The target was the sulfurtransferase complex subunit TusB from Methylococcales: MGVLHLVSRSPGESLALAQCLERAGASDAVLLLEGGVYAAIKDSVLAPKLAGSMQCVTIHALAPDLRARGIAAEEVIAGVVLIEYEGFVELSILHNPIISWS

The starting binder was a 123-residue nanobody (VHH): QVQLQESGGGLVQPGGSLRLSCAASGDTSNIWLTGWYRQAPGHQRELVAVKYLLGYTYYTESVKGRFTISRDNARKMVYLQMNSLKPEDTAVYYCNARVFGGGGPGSGDGAYWGQGTQVTVSS

Co-folded model of the target and the binder:
């Protein structure tokens, strides 16, 4: 089974997402949550790298965390899957191991 | 190891409907995500809808309420029902499947893709 990568820090706070994207394999999934959801905004510093990675890795953002930060779905990079908690549960069941990046 | 073939595309008037079908064959037992993407001329391929193995679904905002993804596991089929079609829905639509273990090197994306079916919405 592929790895589920959790990224909870924004690109302005850490190198977590950049490091994660260098390691993630084609069968892996990435979930942006908490402050990490800022990476999914169209004008974020890692937006080009994230867009490039979507050809190989499924990129997800937790919709409750986007809403909590006032980020509209239209502000999110096209191709990022916006998931609710039910989708997070599915990802956690379907992937092993689960690795946090901070 | 997985082959995907789309069908059901065509020309339709604004406000019309189409149903796209995607037939999966080969070693389909490890599929955990199926979905539809589209690519309009001059644009990058964009996500339209996905369905996870356990039933969770996601739709991109521009199609929410108009498009419905469904799956028939016995027939190894994935469908996209497209209602209230608009000219901006004009694109080549691609079926996609992701498997546990990913794709091979060089093919690079961890996914299998169909060859696409053209949808054109115009009067």
């Amino acid at each position: 089974m592929g790895v589920l990568h959790l990224v909870s820090r924004s690109p302005g706070e850490s190198l977590a997402l950049a490091q994660c994207l260098e390691r993630a394999g084609a069968s892996d999934a990435v979930l942006l949550l908490e402050g990490g959801v800022y990476a999914a905004i169209k004008d974020s510093v890692l937006a080009p790298k994230l867009a490039g990675s979507m050809q190989c890795v499924t990129i997800h953002a937790l919709a409750p965390d986007l809403r909590a930060r006032g980020i509209a779905a239209e502000e999110v990079i096209a191709g990022v899957v916006l998931i609710e908690y039910e989708g997070f549960v599915e990802l956690s069941i379907l992937h092993n191991p689960i690795i946090s990046w901070s | 190891q997985v082959q995907l073939q789309e069908s059901g595309g065509g020309l339709v008037q604004p406000g019309g409907s189409l149903r796209l079908s995607c037939a999966a064959s080969g070693d389909t037992s490890n599929i955990w995500l199926t979905g539809w993407y589209r690519q309009a001329p001059g644009h990058q391929r964009e996500l339209v809808a996905v369905k996870y193995l356990l039933g969770y679904t996601y739709y991109t905002e521009s199609v929410k309420g108009r498009f419905t993804i469904s799956r028939d596991n016995a027939r190894k089929m994935v469908y996209l029902q497209m209602n209230s079609l608009k000219p901006e829905d004009t694109a080549v639509y691609y079926c996609n499947a992701r498997v546990f273990g990913g794709g091979g090197p060089g093919s690079g994306d961890g996914a299998y893709w169909g060859q696409g079916t053209q949808v054109t919405v115009s009067s």

The site on TusB combined a strand carrying Val81, Leu82 and Ile83 with a helix presenting Glu86, Gly87, Glu90, Leu91, Ile93 and Leu94. Beside this largely nonpolar surface lay the target's Thr58, His60 and His95, then an edge formed by the Ala26–Ser27 loop and Met54 to Cys56. The nanobody's CDR2 faced the strand and helix, CDR1 reached His95, and CDR3 ran along the edge. Positions are counted sequentially along each chain, without an antibody numbering scheme. All the structures and binding outcomes here came from computation, and none was measured.

Trial 1 changed the binder's glycine 101 to glutamine, and it ranked worse than the starting design. This CDR3 glycine had only grazed target Ser27. With glutamine there, the nanobody could not be placed reliably on TusB, leaving no new contacts to interpret. The loop may have needed glycine's small size or its freedom to take unusual backbone angles.

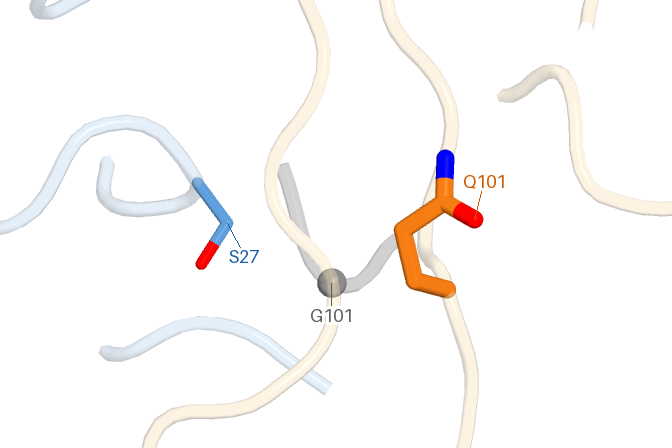
Glycine 101 to glutamine near target Ser27, with the variant laid onto the earlier pose, the old side chain in gray, the new one in orange and the target in blue. Only one of the repeated predictions is pictured each time, with dashes for its possible hydrogen bonds; only those that persist from model to model count as bonds in the text.

Trial 2 paired arginine 98 to glutamine with glycine 110 to tyrosine, and computed binding went down sharply. In CDR3, Arg98 had hydrogen bonded to the backbone of target Cys56 and rested against Thr58, while Gly110 had skimmed target Ala26 and Cys56. The variant had no dependable binding geometry. Glutamine lacks arginine's reach and charge, and tyrosine needs far more room than glycine, so either mutation could have been responsible.

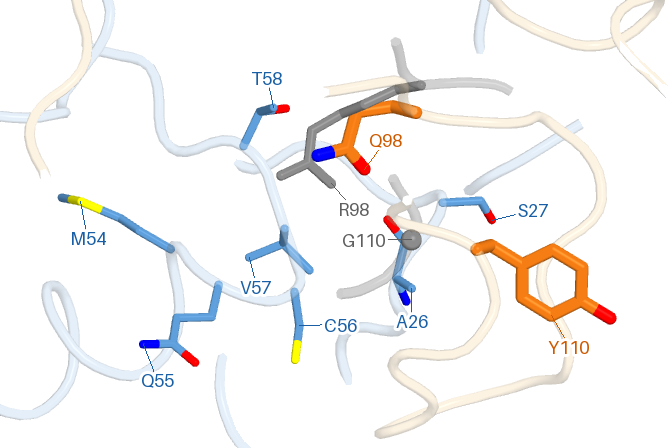
Arginine 98 to glutamine and glycine 110 to tyrosine, with target Ala26, Ser27 and Met54 through Thr58.

In trial 3, tryptophan 32 to tyrosine came out behind in the prediction. The CDR1 tryptophan had leaned against target His95, and the tyrosine variant's placement was uncertain. An aromatic ring alone was apparently insufficient, perhaps because the broader indole covered this patch better than a phenol could.

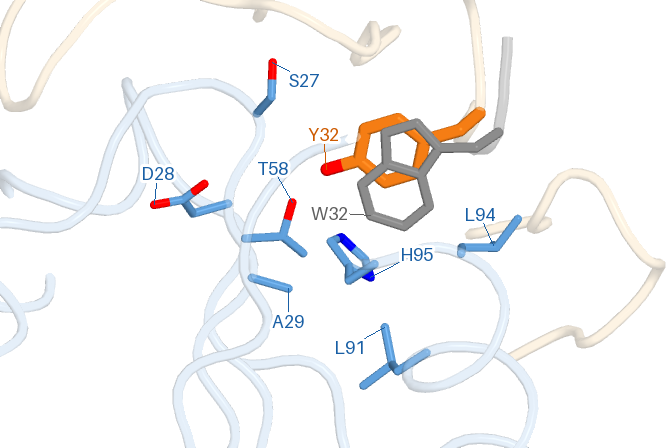
Tryptophan 32 to tyrosine among target residues including Thr58, Leu91, Leu94 and His95.

Trial 4, leucine 54 to glycine, left the ranking about the same. This CDR2 leucine had lain against target Glu90 and Ile93, with a hydrogen bond from its backbone to Glu90. The variant was modelled in a different pose, where Gly54 only brushed target Tyr85. The tie therefore said little about whether leucine was dispensable in the original arrangement, and the starting design remained the running best.

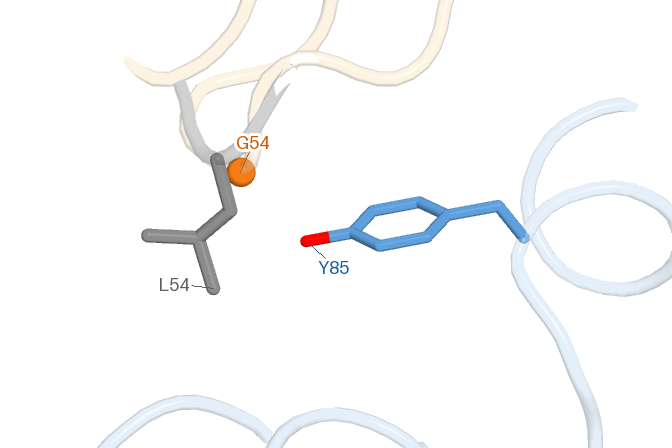
Leucine 54 to glycine near target Tyr85, with the old binder laid onto the new pose.

Trial 5 combined tyrosine 56 to histidine with glycine 110 to methionine and ranked far worse. Tyr56 in CDR2 had nestled against target Ile83, Glu86 and Gly87, with hydrogen bonds from its hydroxyl to the Glu84 backbone and from its own backbone to Glu90. No trustworthy complex emerged for the variant. Histidine probably could not span the same distance, although added bulk at the lightly contacting position 110 might also have interfered.

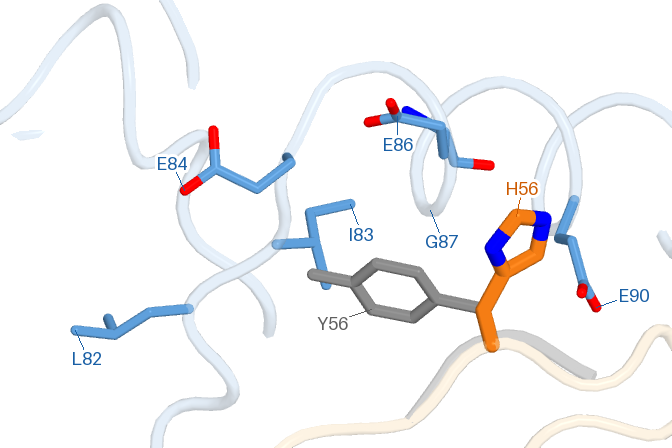
Tyrosine 56 to histidine, laid onto the earlier pose, near target Ile83, Glu84, Glu86, Gly87 and Glu90.

Trial 6 changed tyrosine 58 to serine, and computed binding went up by a large margin. The CDR2 tyrosine had rested on target Val81 and Leu82, whereas serine made a hydrogen bond to the Leu82 backbone. Elsewhere, binder Trp32 gained contacts with target Thr58 and Leu91. A short hydroxyl side chain suits the exposed backbone of a strand, and removing the ring plausibly let the nanobody settle more snugly across the site. This design became the running best.

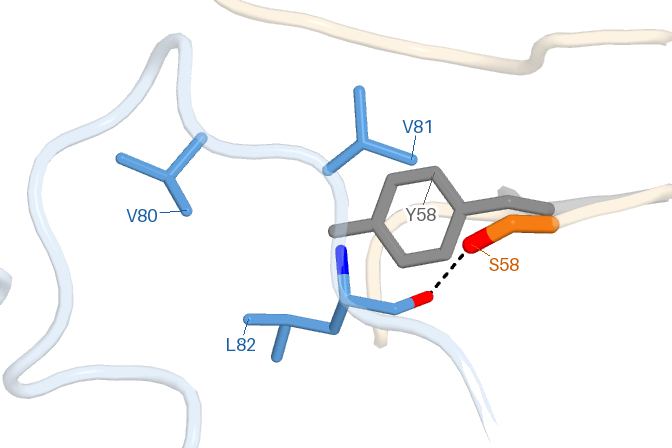
Tyrosine 58 to serine beside target Val80, Val81 and Leu82.

With Ser58 carried forward, trial 7 changed glycine 104 to serine and made no appreciable difference to the prediction. The CDR3 glycine had been at the fringe of target Gly25 and Ala26, and serine formed no lasting contact. Its hydroxyl seemed to have no partner on TusB, and the mutation was left out.

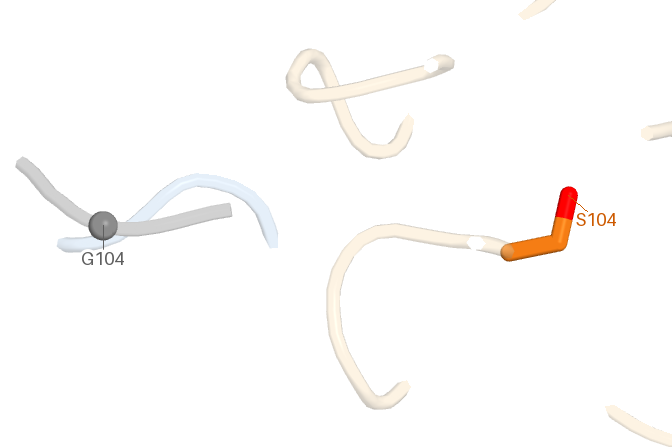
Glycine 104 to serine, with the old binder laid onto the new pose and no target residue close enough to draw.

In trial 8, arginine 98 to isoleucine fell far behind the running best in the prediction. In that design, Arg98 hydrogen bonded to the backbone of target Met54 and lay against Thr58. The isoleucine variant could not be positioned with any certainty. A branched hydrocarbon cannot donate a hydrogen bond to a backbone carbonyl, which likely explained the loss. Unlike trial 2, this trial isolated the cost of replacing the arginine.

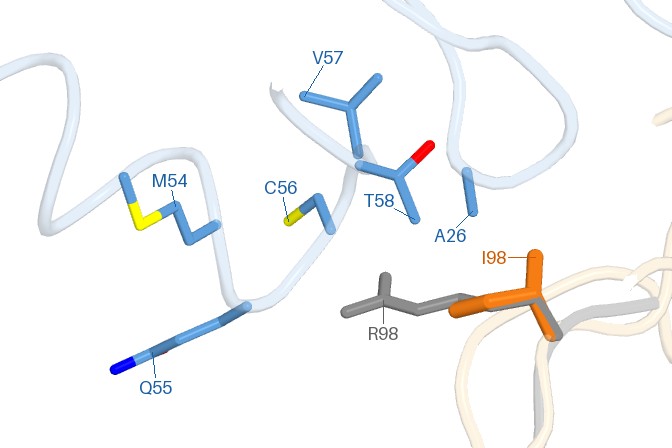
Arginine 98 to isoleucine, laid onto the earlier pose, with target Ala26 and Met54 through Thr58.

Trial 9, alanine 111 to asparagine, ranked level with the running best. The CDR3 alanine had made only glancing contact with target Gln55, and asparagine reached that residue's backbone with a hydrogen bond. Meanwhile, binder Val50 lost its contact with target Val81. The gain and loss may have offset each other, and the running best was unchanged.

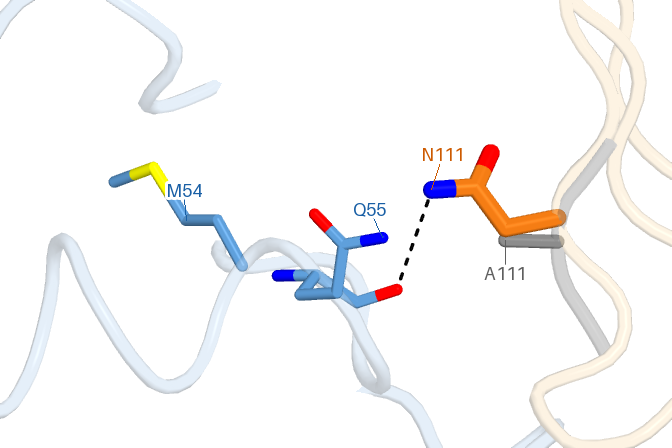
Alanine 111 to asparagine beside target Met54 and Gln55.

Trial 10 changed glycine 101 to leucine, and computed binding went down. The faint contact with target Ser27 became a hydrogen bond from the Leu101 backbone, and binder framework residue Glu61 picked up target Ala73. Those gains did not explain the decline. Together with the glutamine result, it suggested that a sizeable side chain here, polar or not, was awkward for the loop.

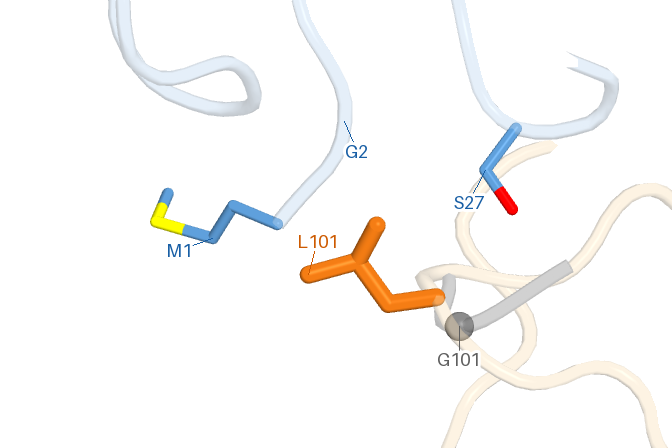
Glycine 101 to leucine with target Met1, Gly2 and Ser27.

Trial 11 took leucine 53 to phenylalanine and came out behind in the prediction. Both side chains at this CDR2 position sat against target Leu94, so the contacts offered no clear cause. The larger, stiffer ring found no additional partner and may have been harder to accommodate beside the helix.

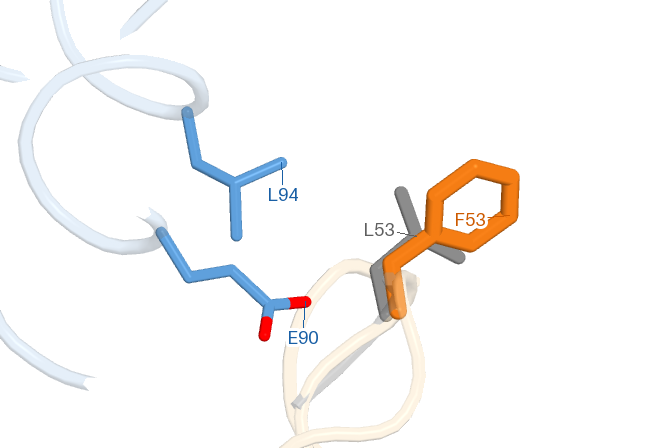
Leucine 53 to phenylalanine near target Glu90 and Leu94.

Trial 12 took leucine 53 to serine and came out ahead in the prediction. Serine kept only a light touch on target Leu94, and the hydrogen bond from binder Leu54's backbone to target Glu90 disappeared, while binder Glu61 gained contact with target Ala73. The contacts alone did not account for the improvement. Still, serine ranked above leucine and leucine above phenylalanine, suggesting that less bulk or more polarity suited this position. Ser53 joined Ser58 in the running best.

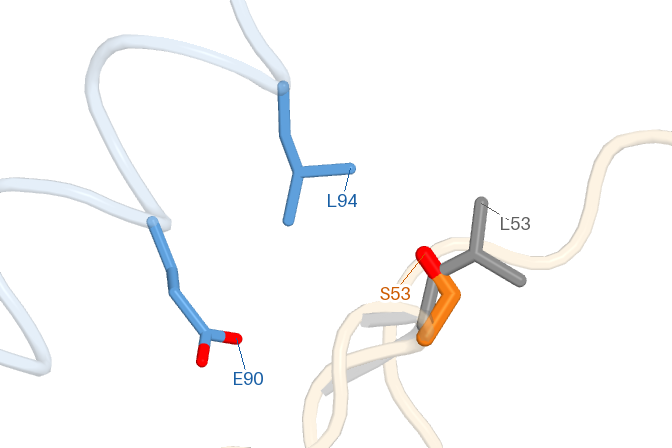
Leucine 53 to serine near target Glu90 and Leu94.

In trial 13, serine 58 to leucine ranked far worse. The hydrogen bond to the target's Leu82 backbone gave way to nonpolar contacts with Val81 and Ile83. Binder Trp32, Leu47 and Val50 lost their respective contacts with target Thr58, Gly79 and Val81, although hydrogen bonds appeared from binder Leu54 to target Glu90 and from binder Arg98 to target Thr58. Like the original tyrosine, leucine may have made reasonable local contacts while propping neighboring residues away from the surface.

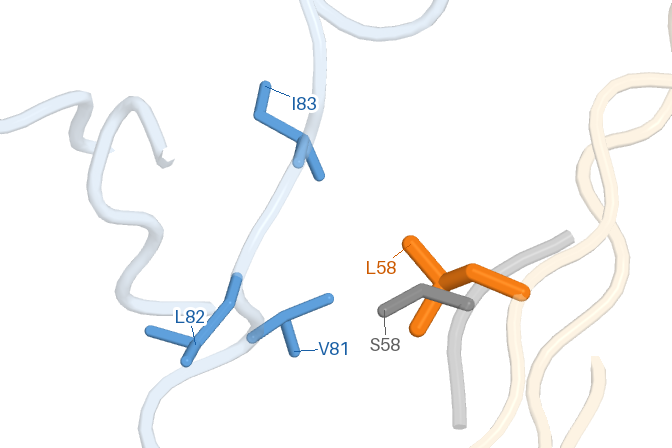
Serine 58 to leucine beside target Val81, Leu82 and Ile83.

Trial 14 changed valine 99 to alanine, with computed binding essentially unmoved. The CDR3 valine's backbone hydrogen bond to target Ser27 faded to a marginal contact. Binder Asp109 gained contact with target Gln55, while framework residues Leu47 and Glu61 lost target Gly79 and Ala73. This looked like a redistribution with no net benefit, and the running best stayed as it was.

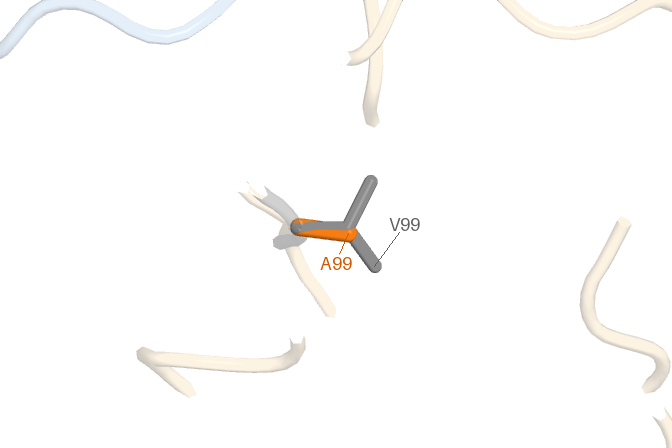
Valine 99 to alanine, with no target residue near enough to be shown.

Trial 15 combined glycine 55 to serine with glycine 101 to leucine, a pair expected to hurt binding badly. The two glycine backbones had hydrogen bonded to target Glu90 and Ser27, respectively, and neither replacement held a consistent contact. The pose shifted, separating binder Tyr52 from its packing partners His60 and Gly87 on the target, and binder Leu47 from target Gly79. Leu101 had already ranked worse alone on an earlier design, so the share due to Ser55 in CDR2 remained unknown.

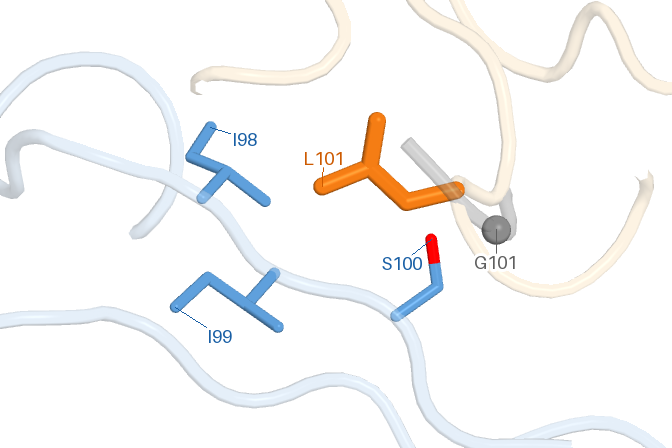
Glycine 101 to leucine near target Ile98, Ile99 and Ser100, with the old binder laid onto the new pose.

Trial 16 introduced tyrosine 56 to methionine and serine 58 to aspartate, and computed binding dropped steeply. The old side chains had hydrogen bonded to the backbones of target Glu84 and Leu82, and the variant gave no reliable arrangement. Methionine lacks both ring and hydroxyl, while charged aspartate cannot donate a hydrogen bond and might be unwelcome near the target's glutamates. The trial could not separate these effects.

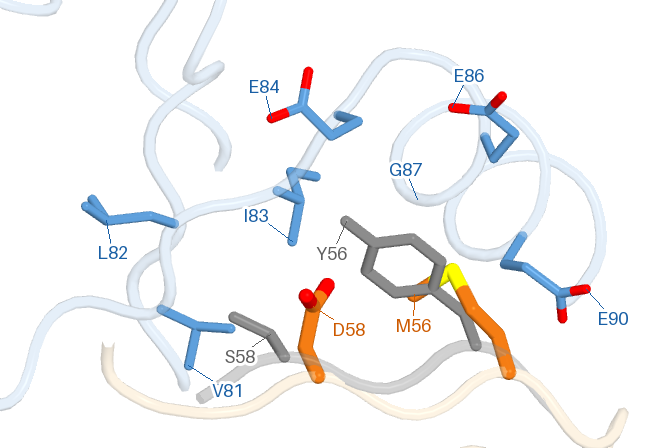
Tyrosine 56 to methionine and serine 58 to aspartate, with target Val81 through Glu84, Glu86, Gly87 and Glu90.

Trial 17 brought together valine 99 to alanine and alanine 111 to asparagine, and it ranked better. Ala99 retained the backbone hydrogen bond to target Ser27, and Asn111 bonded to the target's Gln55 backbone, where alanine had lacked a stable contact. Binder Phe100 gained target His95 and binder Asp109 gained target Ala26, while the framework contacts with Gly79 and Ala73 were lost. Each mutation had been neutral alone, although Asn111 had been tested before Ser53 was present. Together they may have let CDR3 lie more closely along the edge of the site. Both were carried into the running best.

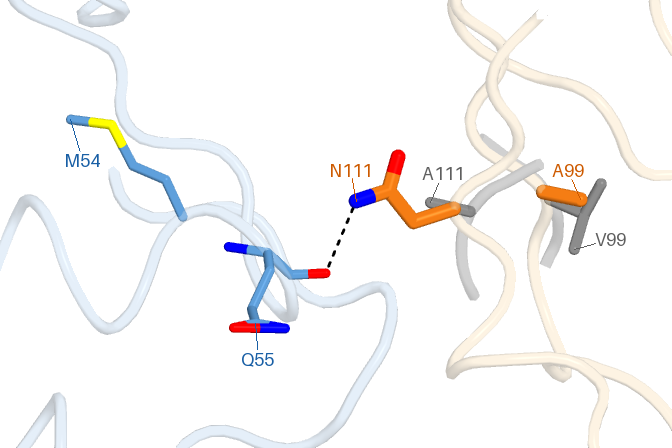
Valine 99 to alanine and alanine 111 to asparagine, with target Met54 and Gln55.

In trial 18, tyrosine 52 to aspartate came out far behind in the prediction. This CDR2 tyrosine had hydrogen bonded to target His60 and fitted against His60, Gly87, Glu90, Leu91 and Leu94. With aspartate, no convincing placement was found. The likely cost was twofold: the nonpolar patch lost its covering ring, and a negative charge was introduced near Glu90.

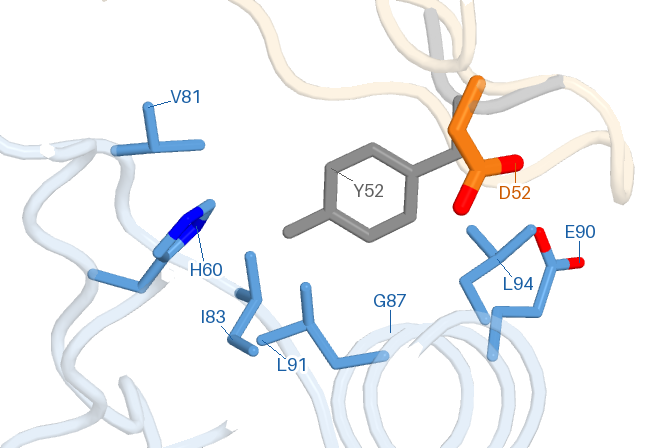
Tyrosine 52 to aspartate, laid onto the earlier pose, among target residues including His60, Gly87, Glu90, Leu91 and Leu94.

Trial 19 changed tyrosine 56 to valine and ranked far worse. Valine still touched target Glu86 and Glu90 and kept the backbone hydrogen bond to Glu90, but it missed Ile83, Gly87 and the Glu84 backbone. Binder Tyr52 also lost contact with target Gly87. Tested without a second mutation, this position appeared to depend on tyrosine's long ring and terminal hydroxyl, consistent with the paired trials that had put histidine or methionine there.

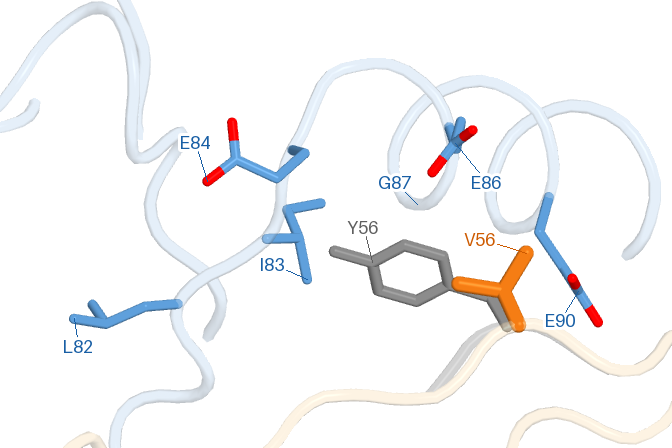
Tyrosine 56 to valine near target Ile83, Glu84, Glu86, Gly87 and Glu90.

The best design overall came from trial 17 and carried leucine 53 to serine, tyrosine 58 to serine, valine 99 to alanine and alanine 111 to asparagine. It ranked far better than the start, and its interface was predicted with confidence.

Its sequence was: QVQLQESGGGLVQPGGSLRLSCAASGDTSNIWLTGWYRQAPGHQRELVAVKYSLGYTSYTESVKGRFTISRDNARKMVYLQMNSLKPEDTAVYYCNARAFGGGGPGSGDGNYWGQGTQVTVSS

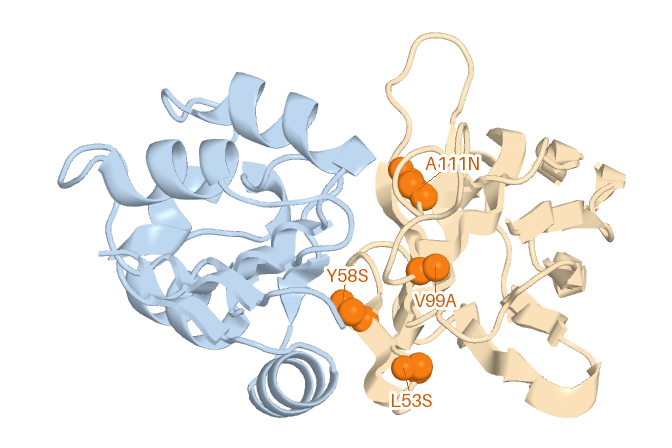
The whole final complex, with TusB in pale blue, the nanobody in pale orange and the side chains that differ from the start as orange spheres.

For this face of TusB, the predictions favored large aromatics at the binder's core positions: Tyr52 between target His60 and the helix, Tyr56 reaching across Ile83 to the Glu84 backbone, and Trp32 against Thr58, Leu91 and His95. Next to them they favored small polar side chains, above all Ser58 bonding to the target's Leu82 backbone, and also Ser53. Binder Leu47 and Val50 covered target Val81, and Leu54 and Phe100 met target Leu94, although the trials did not establish a need for those particular side chains.

Along the edge, the predictions favored a CDR3 that hydrogen bonded to target backbone, through a long donor at Arg98 and through Asn111 when paired with Ala99. They supported keeping glycine at 101 and, less certainly, at 55 and 110, which were changed only in pairs. They disfavored shrinking the core aromatics, replacing Arg98, placing bulk at 53, 58 or 101, and putting aspartate at 52 near target Glu90.